# Side-chain variation in an antibody Fv designed against holo-[acyl-carrier-protein] synthase

The target was a cyanobacterial holo-[acyl-carrier-protein] synthase, with the sequence: MNIYLGTDIVYIPRIQAALDRFGDRFLEKIYTPAEQKDCGQINSQETSIKGKMDRVSCNQLAGRWAAKEAVVKALGTGWRGLRYKDVEVERSDSGAPKVRLHGTAAELASAWGNCQWQLSLSHDGDYCTATAVALCSPHSTAPVGSNSDVTPFSGTGKMPVPQQN

The starting Fv had the sequence: VH: EVTLKESGPALVKPTQTLTLTCTFSGFSLKFYQMDTGWIRQPPGKALEWLANIELADFMDYNPSLKNRLTISKDTSKNQVVLTMTNMDPVDTATYYCARIYSEGFDVWGQGTMVTVSS VL: DIQMTQSPSSLSASVGDRVTITCLASEDTEEELAWYQQKPGKAPKLLIYAGTILHSGVPSRFSGSGSGTDYTLTISSLQPEDFATYYCQQLVETPITFGGGTKVEIK

The two are predicted to dock like this:
Amino acid sequence: MNIYLGTDIVYIPRIQAALDRFGDRFLEKIYTPAEQKDCGQINSQETSIKGKMDRVSCNQLAGRWAAKEAVVKALGTGWRGLRYKDVEVERSDSGAPKVRLHGTAAELASAWGNCQWQLSLSHDGDYCTATAVALCSPHSTAPVGSNSDVTPFSGTGKMPVPQQN
Amino acid sequence: EVTLKESGPALVKPTQTLTLTCTFSGFSLKFYQMDTGWIRQPPGKALEWLANIELADFMDYNPSLKNRLTISKDTSKNQVVLTMTNMDPVDTATYYCARIYSEGFDVWGQGTMVTVSS
Amino acid sequence: DIQMTQSPSSLSASVGDRVTITCLASEDTEEELAWYQQKPGKAPKLLIYAGTILHSGVPSRFSGSGSGTDYTLTISSLQPEDFATYYCQQLVETPITFGGGTKVEIK
């Protein structure tokens, strides 16, 4: 049984700046329609007159950005070959965040076996943080109806610990 | 401490394509996002912004040069790459890469001089 | 495009003088304005961002003021190491643009 961990800290105004400069292109590239709806609490993708988003919506988008980064760090692959939408943050019935994997991210998870993901978000002031933890069984399993099954891809850039003589 | 270093040819002939690389030390592009820009300065003249590659690989280009510029990131080599096509003697300048952080270009490479002449 | 006009283009001053450099933007920069110092043969260094905030390690004799379209860099007591060219730069919209520079020479 393997444990994989990723964490990220996001300066929230950096997300605001990206929204201001790239607008709907940023939202469409990074967030699923469900994530955009959950974060905006609005009827459209446009959240302000000049593309600026209110502080609550921006905090929620930054939190999901941090979550996506944390999951990818746990995977160990970086974003090459992955789409940001492949790591989706869902809101559970209790309001707690959950990870849902799609596309290549889901394929990576299935190759590593049966994984259970836990996600925690927090923010204070201009910063938000995310911690993603995967507890993975080393046995292979098919990803059927998976909601957060990502097998961390920890082999990239890792070196074995030398044996002592 | 993050440092940046530009590399590329010192001499380019007119019409050739310039490729410059910005190599990061003290930071991993594989696991961390870093906003990076390219700026040039002709001898004795003011600074001119060329391109940025930012969060989620969003790119912006100076519109006066946009058909000539391509910026990209190679996370496996820890590099940001600028390509500029159809070089002309007026493009002779020192080329800098710089990190965008705290709402400014806070870390700069030392710059690399590129001369365009036949 | 937001055009940045710096004045003066050059000035001469003595050690201990108060030096003021102005930067005028053609449009409101929403306080997204930075100041840089550049010495001959060296890369620029960030002095001030967001119009007024000193970057880490910058001496307190440097200050930025202004808002909207009008910004000022002030050196309250010029030192020998302040001989350099200074640039303002807006970051509110692309294309990102720099002022033409102000060369500060020691008398």

In the starting model, heavy-chain CDR-H2 lay against a largely helical target surface where Phe22, Phe26, Ile30, Trp65 and Tyr84 were accompanied by the basic Arg14, Arg21, Arg25 and Lys29. CDR-H1 reached the target loop around Gly76. Residues are numbered sequentially along each chain. All structures and binding effects described here were computed, not measured. Each candidate was compared with the parent sequence, meaning the best design up to that point.

## CDR-H1 and CDR-H2 against the loop and helices

With heavy-chain phenylalanine 31 changed to arginine, predicted affinity fell. The ring had rested on target Gly76, where the absence of a side chain can leave backbone open to a flat partner. The candidate could not be placed with confidence, so the arginine's contacts remained unknown.

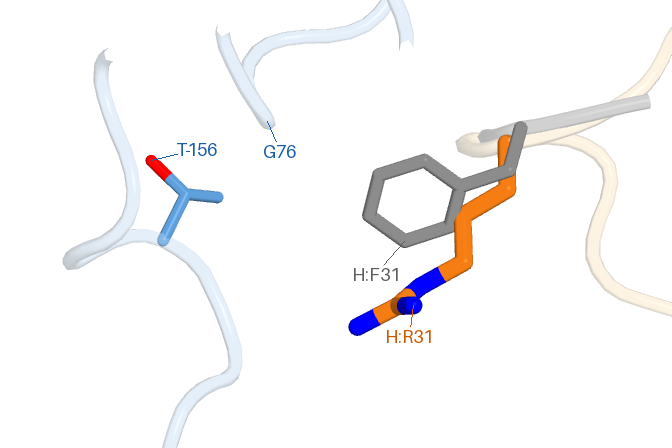
Heavy-chain phenylalanine 31 (gray) to arginine (orange), overlaid on the parent pose, with target Gly76 and Thr156 (blue). Each close-up shows one of several predicted models, with close polar atoms joined by dashes; some don't hold up in repeat predictions, and the text doesn't count them.

A candidate combining heavy-chain phenylalanine 31 to glutamine and glutamine 33 to lysine was expected to bind more weakly than the parent sequence. Besides the ring on target Gly76, it replaced a glutamine that had lain against target Trp65 and hydrogen-bonded to Tyr84. No reliable pose emerged, and this comparison could not separate the two changes.

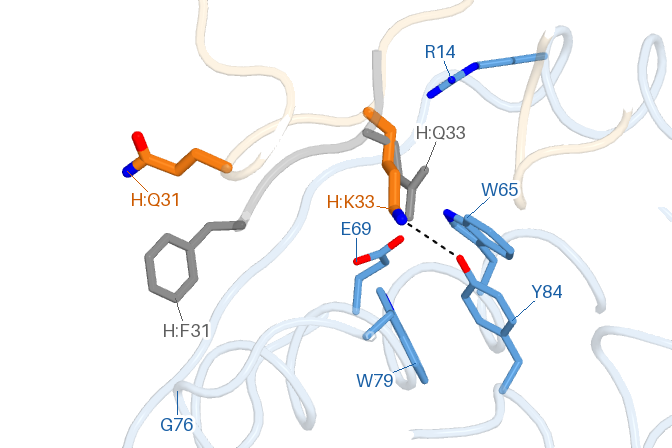
Heavy-chain phenylalanine 31 to glutamine and glutamine 33 to lysine, with target Trp65, Gly76 and Tyr84.

Heavy-chain phenylalanine 58 was changed to serine, and a large impairment of predicted binding followed. The ring had sat among target Phe22, Arg25, Phe26 and Lys29. Although the new pose was uncertain, serine was probably too small and polar to cover those rings and the aliphatic stems of the basic residues.

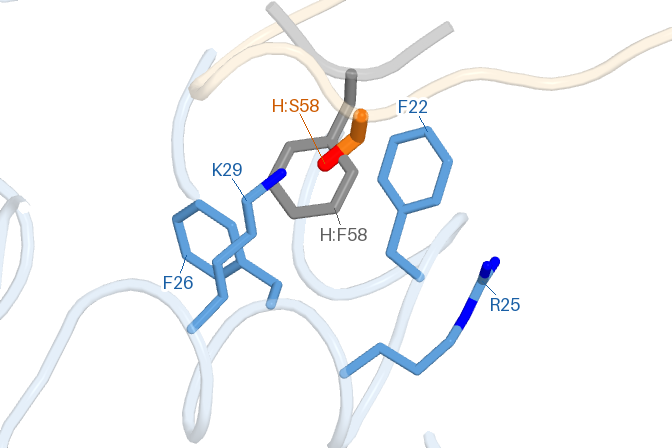
Heavy-chain phenylalanine 58 to serine, with target Phe22, Arg25, Phe26 and Lys29.

After the change of heavy-chain phenylalanine 58 to tyrosine, the binder showed a loss in computed affinity. Tyrosine kept the ring but added a hydroxyl, whose length or polarity may have suited the same patch poorly. No dependable structure was available to check this.

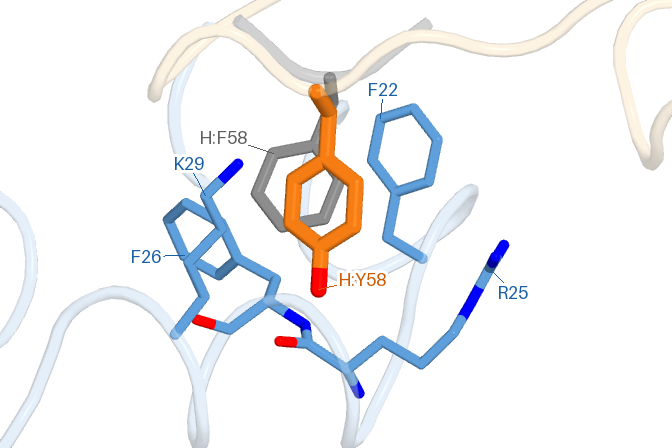
Heavy-chain phenylalanine 58 to tyrosine, with target Phe22, Arg25, Phe26 and Lys29.

The candidate carrying only heavy-chain phenylalanine 31 to glutamine had a looser predicted grip than the parent sequence. Its pose was also unresolved. Charged and neutral polar replacements had now both fared worse, suggesting that the ring's contact with target Gly76 mattered.

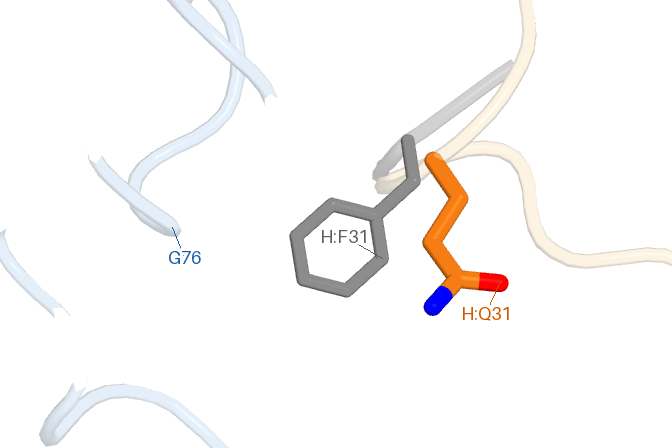
Heavy-chain phenylalanine 31 to glutamine, overlaid on the parent pose beside target Gly76.

Changing heavy-chain phenylalanine 58 to leucine was predicted to enhance affinity. Leucine retained the contacts with target Phe22, Arg25, Phe26 and Lys29, while Arg25 gained a backbone hydrogen bond with heavy-chain Met59 and a salt bridge with heavy-chain Asp60. A more compact hydrophobic side chain may have let these neighbours settle against the target. Although light-chain Glu30 also came near the like-charged target Asp20, this candidate became the parent sequence.

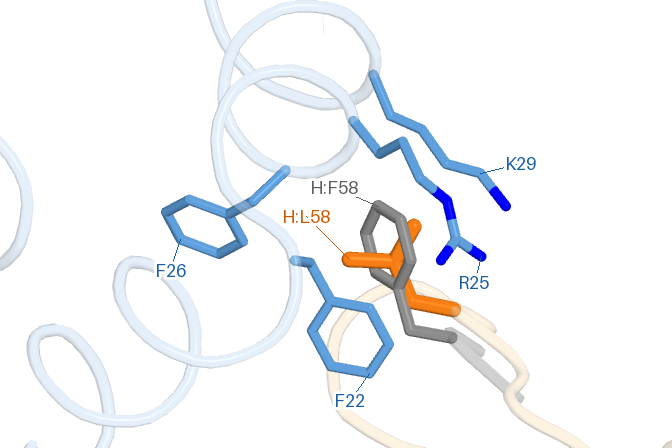
Heavy-chain phenylalanine 58 to leucine, with target Phe22, Arg25, Phe26 and Lys29.

## CDR-H3, CDR-L1 and the neighbouring heavy-chain loops

With heavy-chain serine 102 to valine and light-chain glutamate 32 to lysine introduced together, predicted affinity rose sharply. The serine had made no lasting contact, whereas valine lay against target Tyr11, Pro13 and Arg14, and heavy-chain Tyr101 now also met target Tyr11. The lysine replaced a like-charge approach to target Asp20 with a salt bridge. Both packing and charge pairing plausibly helped, in unknown shares, and both changes were carried forward.

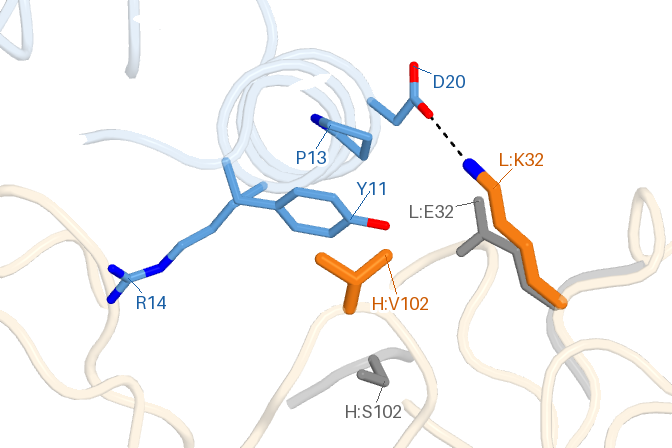
Heavy-chain serine 102 to valine and light-chain glutamate 32 to lysine, with the parent overlaid on the new pose near target Tyr11, Pro13, Arg14 and Asp20.

The candidate with heavy-chain leucine 58 changed to glutamate was expected to bind far more weakly. Glutamate still touched target Phe22 and formed a salt bridge with Arg25, but it lost Phe26 and Lys29, and the backbone hydrogen bond of heavy-chain Met59 disappeared. The ion pair apparently could not replace hydrophobic coverage, even beside basic residues.

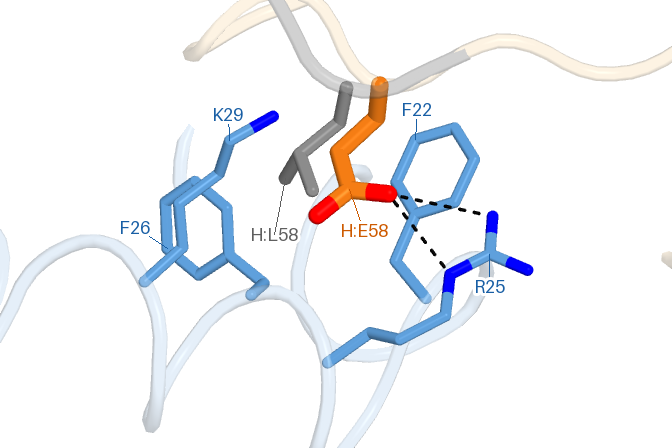
Heavy-chain leucine 58 to glutamate, with target Phe22, Arg25, Phe26 and Lys29.

Heavy-chain lysine 30 was changed to serine, together with heavy-chain valine 102 to lysine, and modelled binding was impaired. Heavy-chain Lys30 had rested on target Thr77, whereas serine only grazed the stretch from Thr77 to Arg80. Heavy-chain Lys102 kept target Tyr11 and hydrogen-bonded to Tyr127, but gave up Pro13 and Arg14. Heavy-chain Gln33 also lost its hydrogen bonds to target Arg14 and Tyr84, and heavy-chain Tyr101 left target Tyr11. Neither change could be blamed alone.

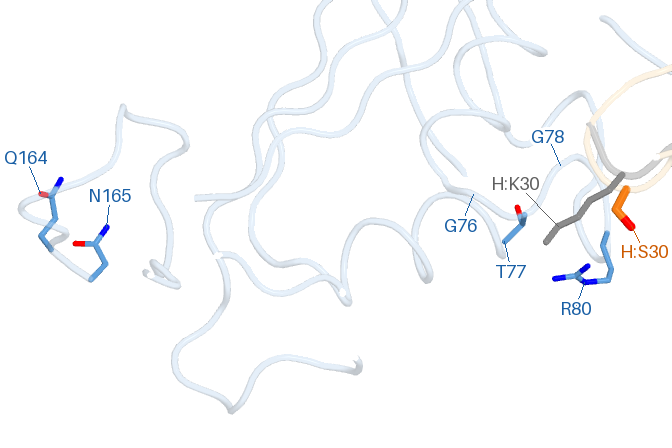
Heavy-chain lysine 30 to serine, with target Gly76, Thr77, Gly78 and Arg80.

After the change of heavy-chain alanine 56 to isoleucine, the binder showed a large loss in predicted affinity. Alanine had fitted against target Ile30, Trp65 and Tyr84, with a backbone hydrogen bond to Lys29. Isoleucine instead touched target Lys29, Trp79 and Tyr84 without that bond. Heavy-chain Gln33 and Leu55 lost contacts with target Arg14, and the former also left target Trp65. The added bulk probably displaced the loop from a tight recess, outweighing a new backbone hydrogen bond between heavy-chain Lys30 and target Trp79.

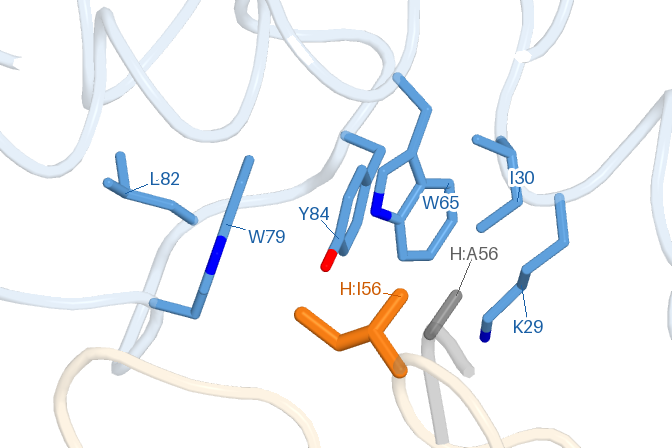
Heavy-chain alanine 56 to isoleucine, with target Lys29, Ile30, Trp65, Trp79 and Tyr84.

Changing heavy-chain tyrosine 101 to tryptophan was predicted to enhance affinity. Tyrosine had contacted only target Tyr11, while the larger indole also reached Arg14, and heavy-chain Val102 gained a backbone hydrogen bond to target Arg21. Broad aromatic faces pair well with arginine, which may explain the gain despite a lost contact between heavy-chain Tyr32 and target Lys73. The change entered the parent sequence.

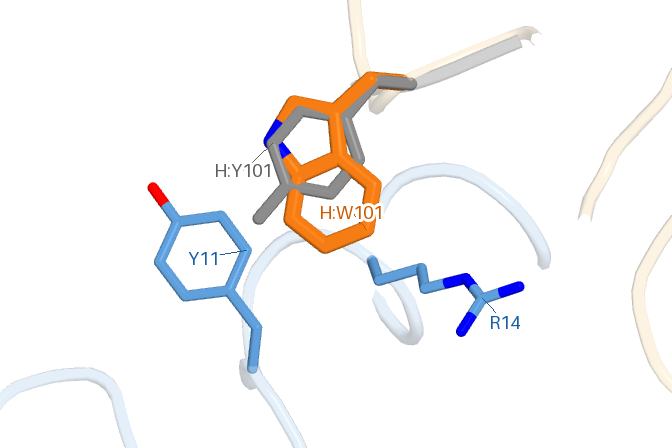
Heavy-chain tyrosine 101 to tryptophan, with target Tyr11 and Arg14.

## The rim and centre of the heavy-chain surface

With heavy-chain aspartate 57 to proline and isoleucine 100 to leucine introduced, computed affinity fell. Before and after, these positions merely brushed target Lys29 and Arg21, respectively. However, heavy-chain Ala56 lost its hydrogen bond to target Lys29 and its contact with Ile30, and heavy-chain Gln33 left target Trp65. New contacts of heavy-chain Leu55 with target Ala18 and light-chain Lys32 with target Asp20 apparently did not compensate. Proline may have distorted CDR-H2, but its effect was not isolated.

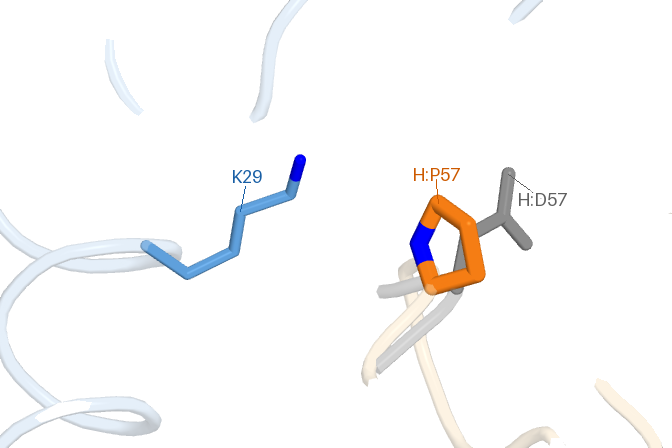
Heavy-chain aspartate 57 to proline, with target Lys29.

The candidate with heavy-chain valine 102 changed to arginine was expected to bind more weakly. Like lysine before it, arginine kept target Tyr11 and hydrogen-bonded to Tyr127 while abandoning Pro13 and Arg14. The backbone bond to target Arg21 also went, as did the contact of heavy-chain Trp101 with target Arg14, although heavy-chain Tyr32 regained target Lys73. Long cationic side chains thus seemed to fit this patch less well than valine.

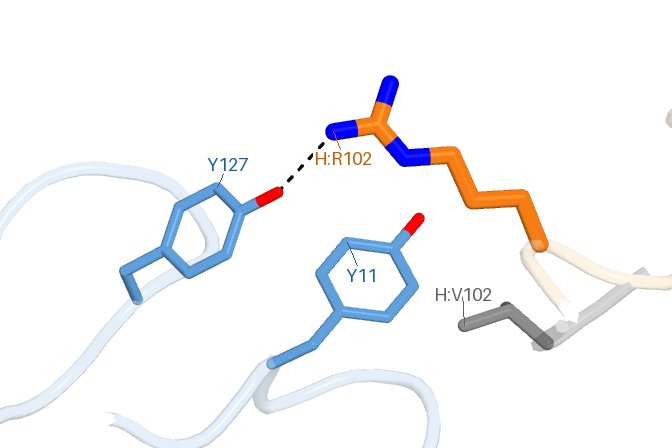
Heavy-chain valine 102 to arginine, with the parent overlaid on the new pose near target Tyr11 and Tyr127.

Heavy-chain lysine 30 was changed to glutamate, with essentially no net effect on predicted binding. In this parent sequence the lysine only skimmed target Gly78, and glutamate made no persistent contact, which probably explained the tolerance of reversed charge. The lysine was retained.

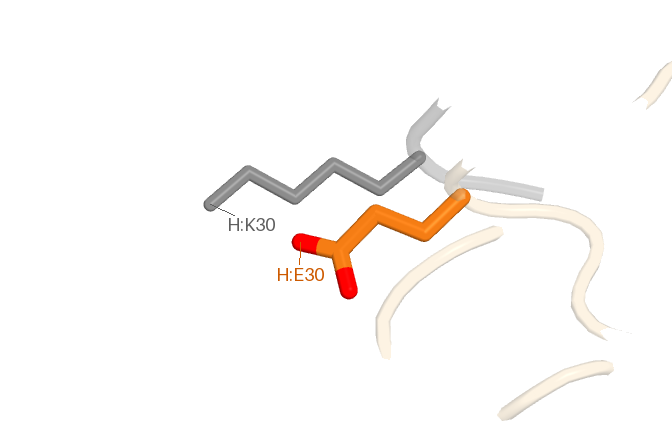
Heavy-chain lysine 30 to glutamate, with no target residue near enough to be drawn.

The candidate carrying heavy-chain glutamine 33 to phenylalanine had a modelled grip about as tight as before. The backbone hydrogen bond to target Arg14 and the contact with Trp65 persisted. The ring exchanged a hydrogen bond to target Tyr84 for packing against Tyr84 and Trp79, while heavy-chain Tyr32 gained packing and a hydrogen bond with target Lys73. Gains and losses appeared to balance, and the change was not adopted.

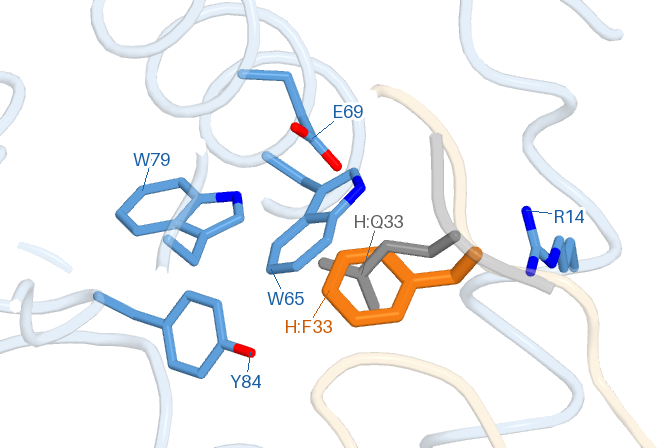
Heavy-chain glutamine 33 to phenylalanine, with target Arg14, Trp65, Trp79 and Tyr84.

## The interface as a whole

The best design combined heavy-chain Leu58, Trp101 and Val102 with light-chain Lys32. Its interface was confidently modelled, and its predicted binding was far better than that of the starting Fv.

Its sequence was: VH: EVTLKESGPALVKPTQTLTLTCTFSGFSLKFYQMDTGWIRQPPGKALEWLANIELADLMDYNPSLKNRLTISKDTSKNQVVLTMTNMDPVDTATYYCARIWVEGFDVWGQGTMVTVSS VL: DIQMTQSPSSLSASVGDRVTITCLASEDTEEKLAWYQQKPGKAPKLLIYAGTILHSGVPSRFSGSGSGTDYTLTISSLQPEDFATYYCQQLVETPITFGGGTKVEIK

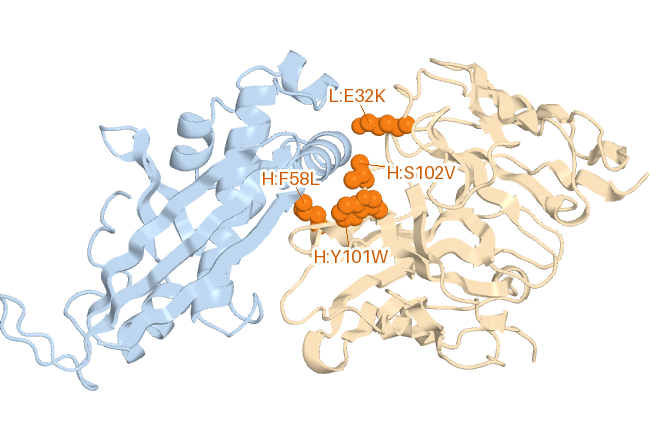
The final complex, with the target in pale blue, the binder in pale orange and side chains differing from the start as orange spheres.

The predictions favored a hydrophobic CDR-H2 of closely matched size: heavy-chain Leu55 against target Phe26 and Trp65, a small residue at heavy-chain position 56, and leucine at 58 over aromatic, small polar or acidic alternatives. They also favored an aromatic ring at heavy-chain position 31 on target Gly76, and a broad aromatic at heavy-chain 101 beside a compact nonpolar residue at 102, covering target Tyr11, Pro13 and Arg14.

Complementary charges accompanied this packing. Heavy-chain Asp35, Glu54 and Asp60, which were never varied, paired with target Arg14, Arg21 and Arg25, respectively, and light-chain Lys32 paired with target Asp20. Heavy-chain position 30 tolerated charge reversal, and 33 accepted glutamine or phenylalanine. Within the heavy chain, the predictions argued against polar replacements at 31 and 58, bulk at 56, long basic side chains at 102, and the combination of Pro57 with Leu100.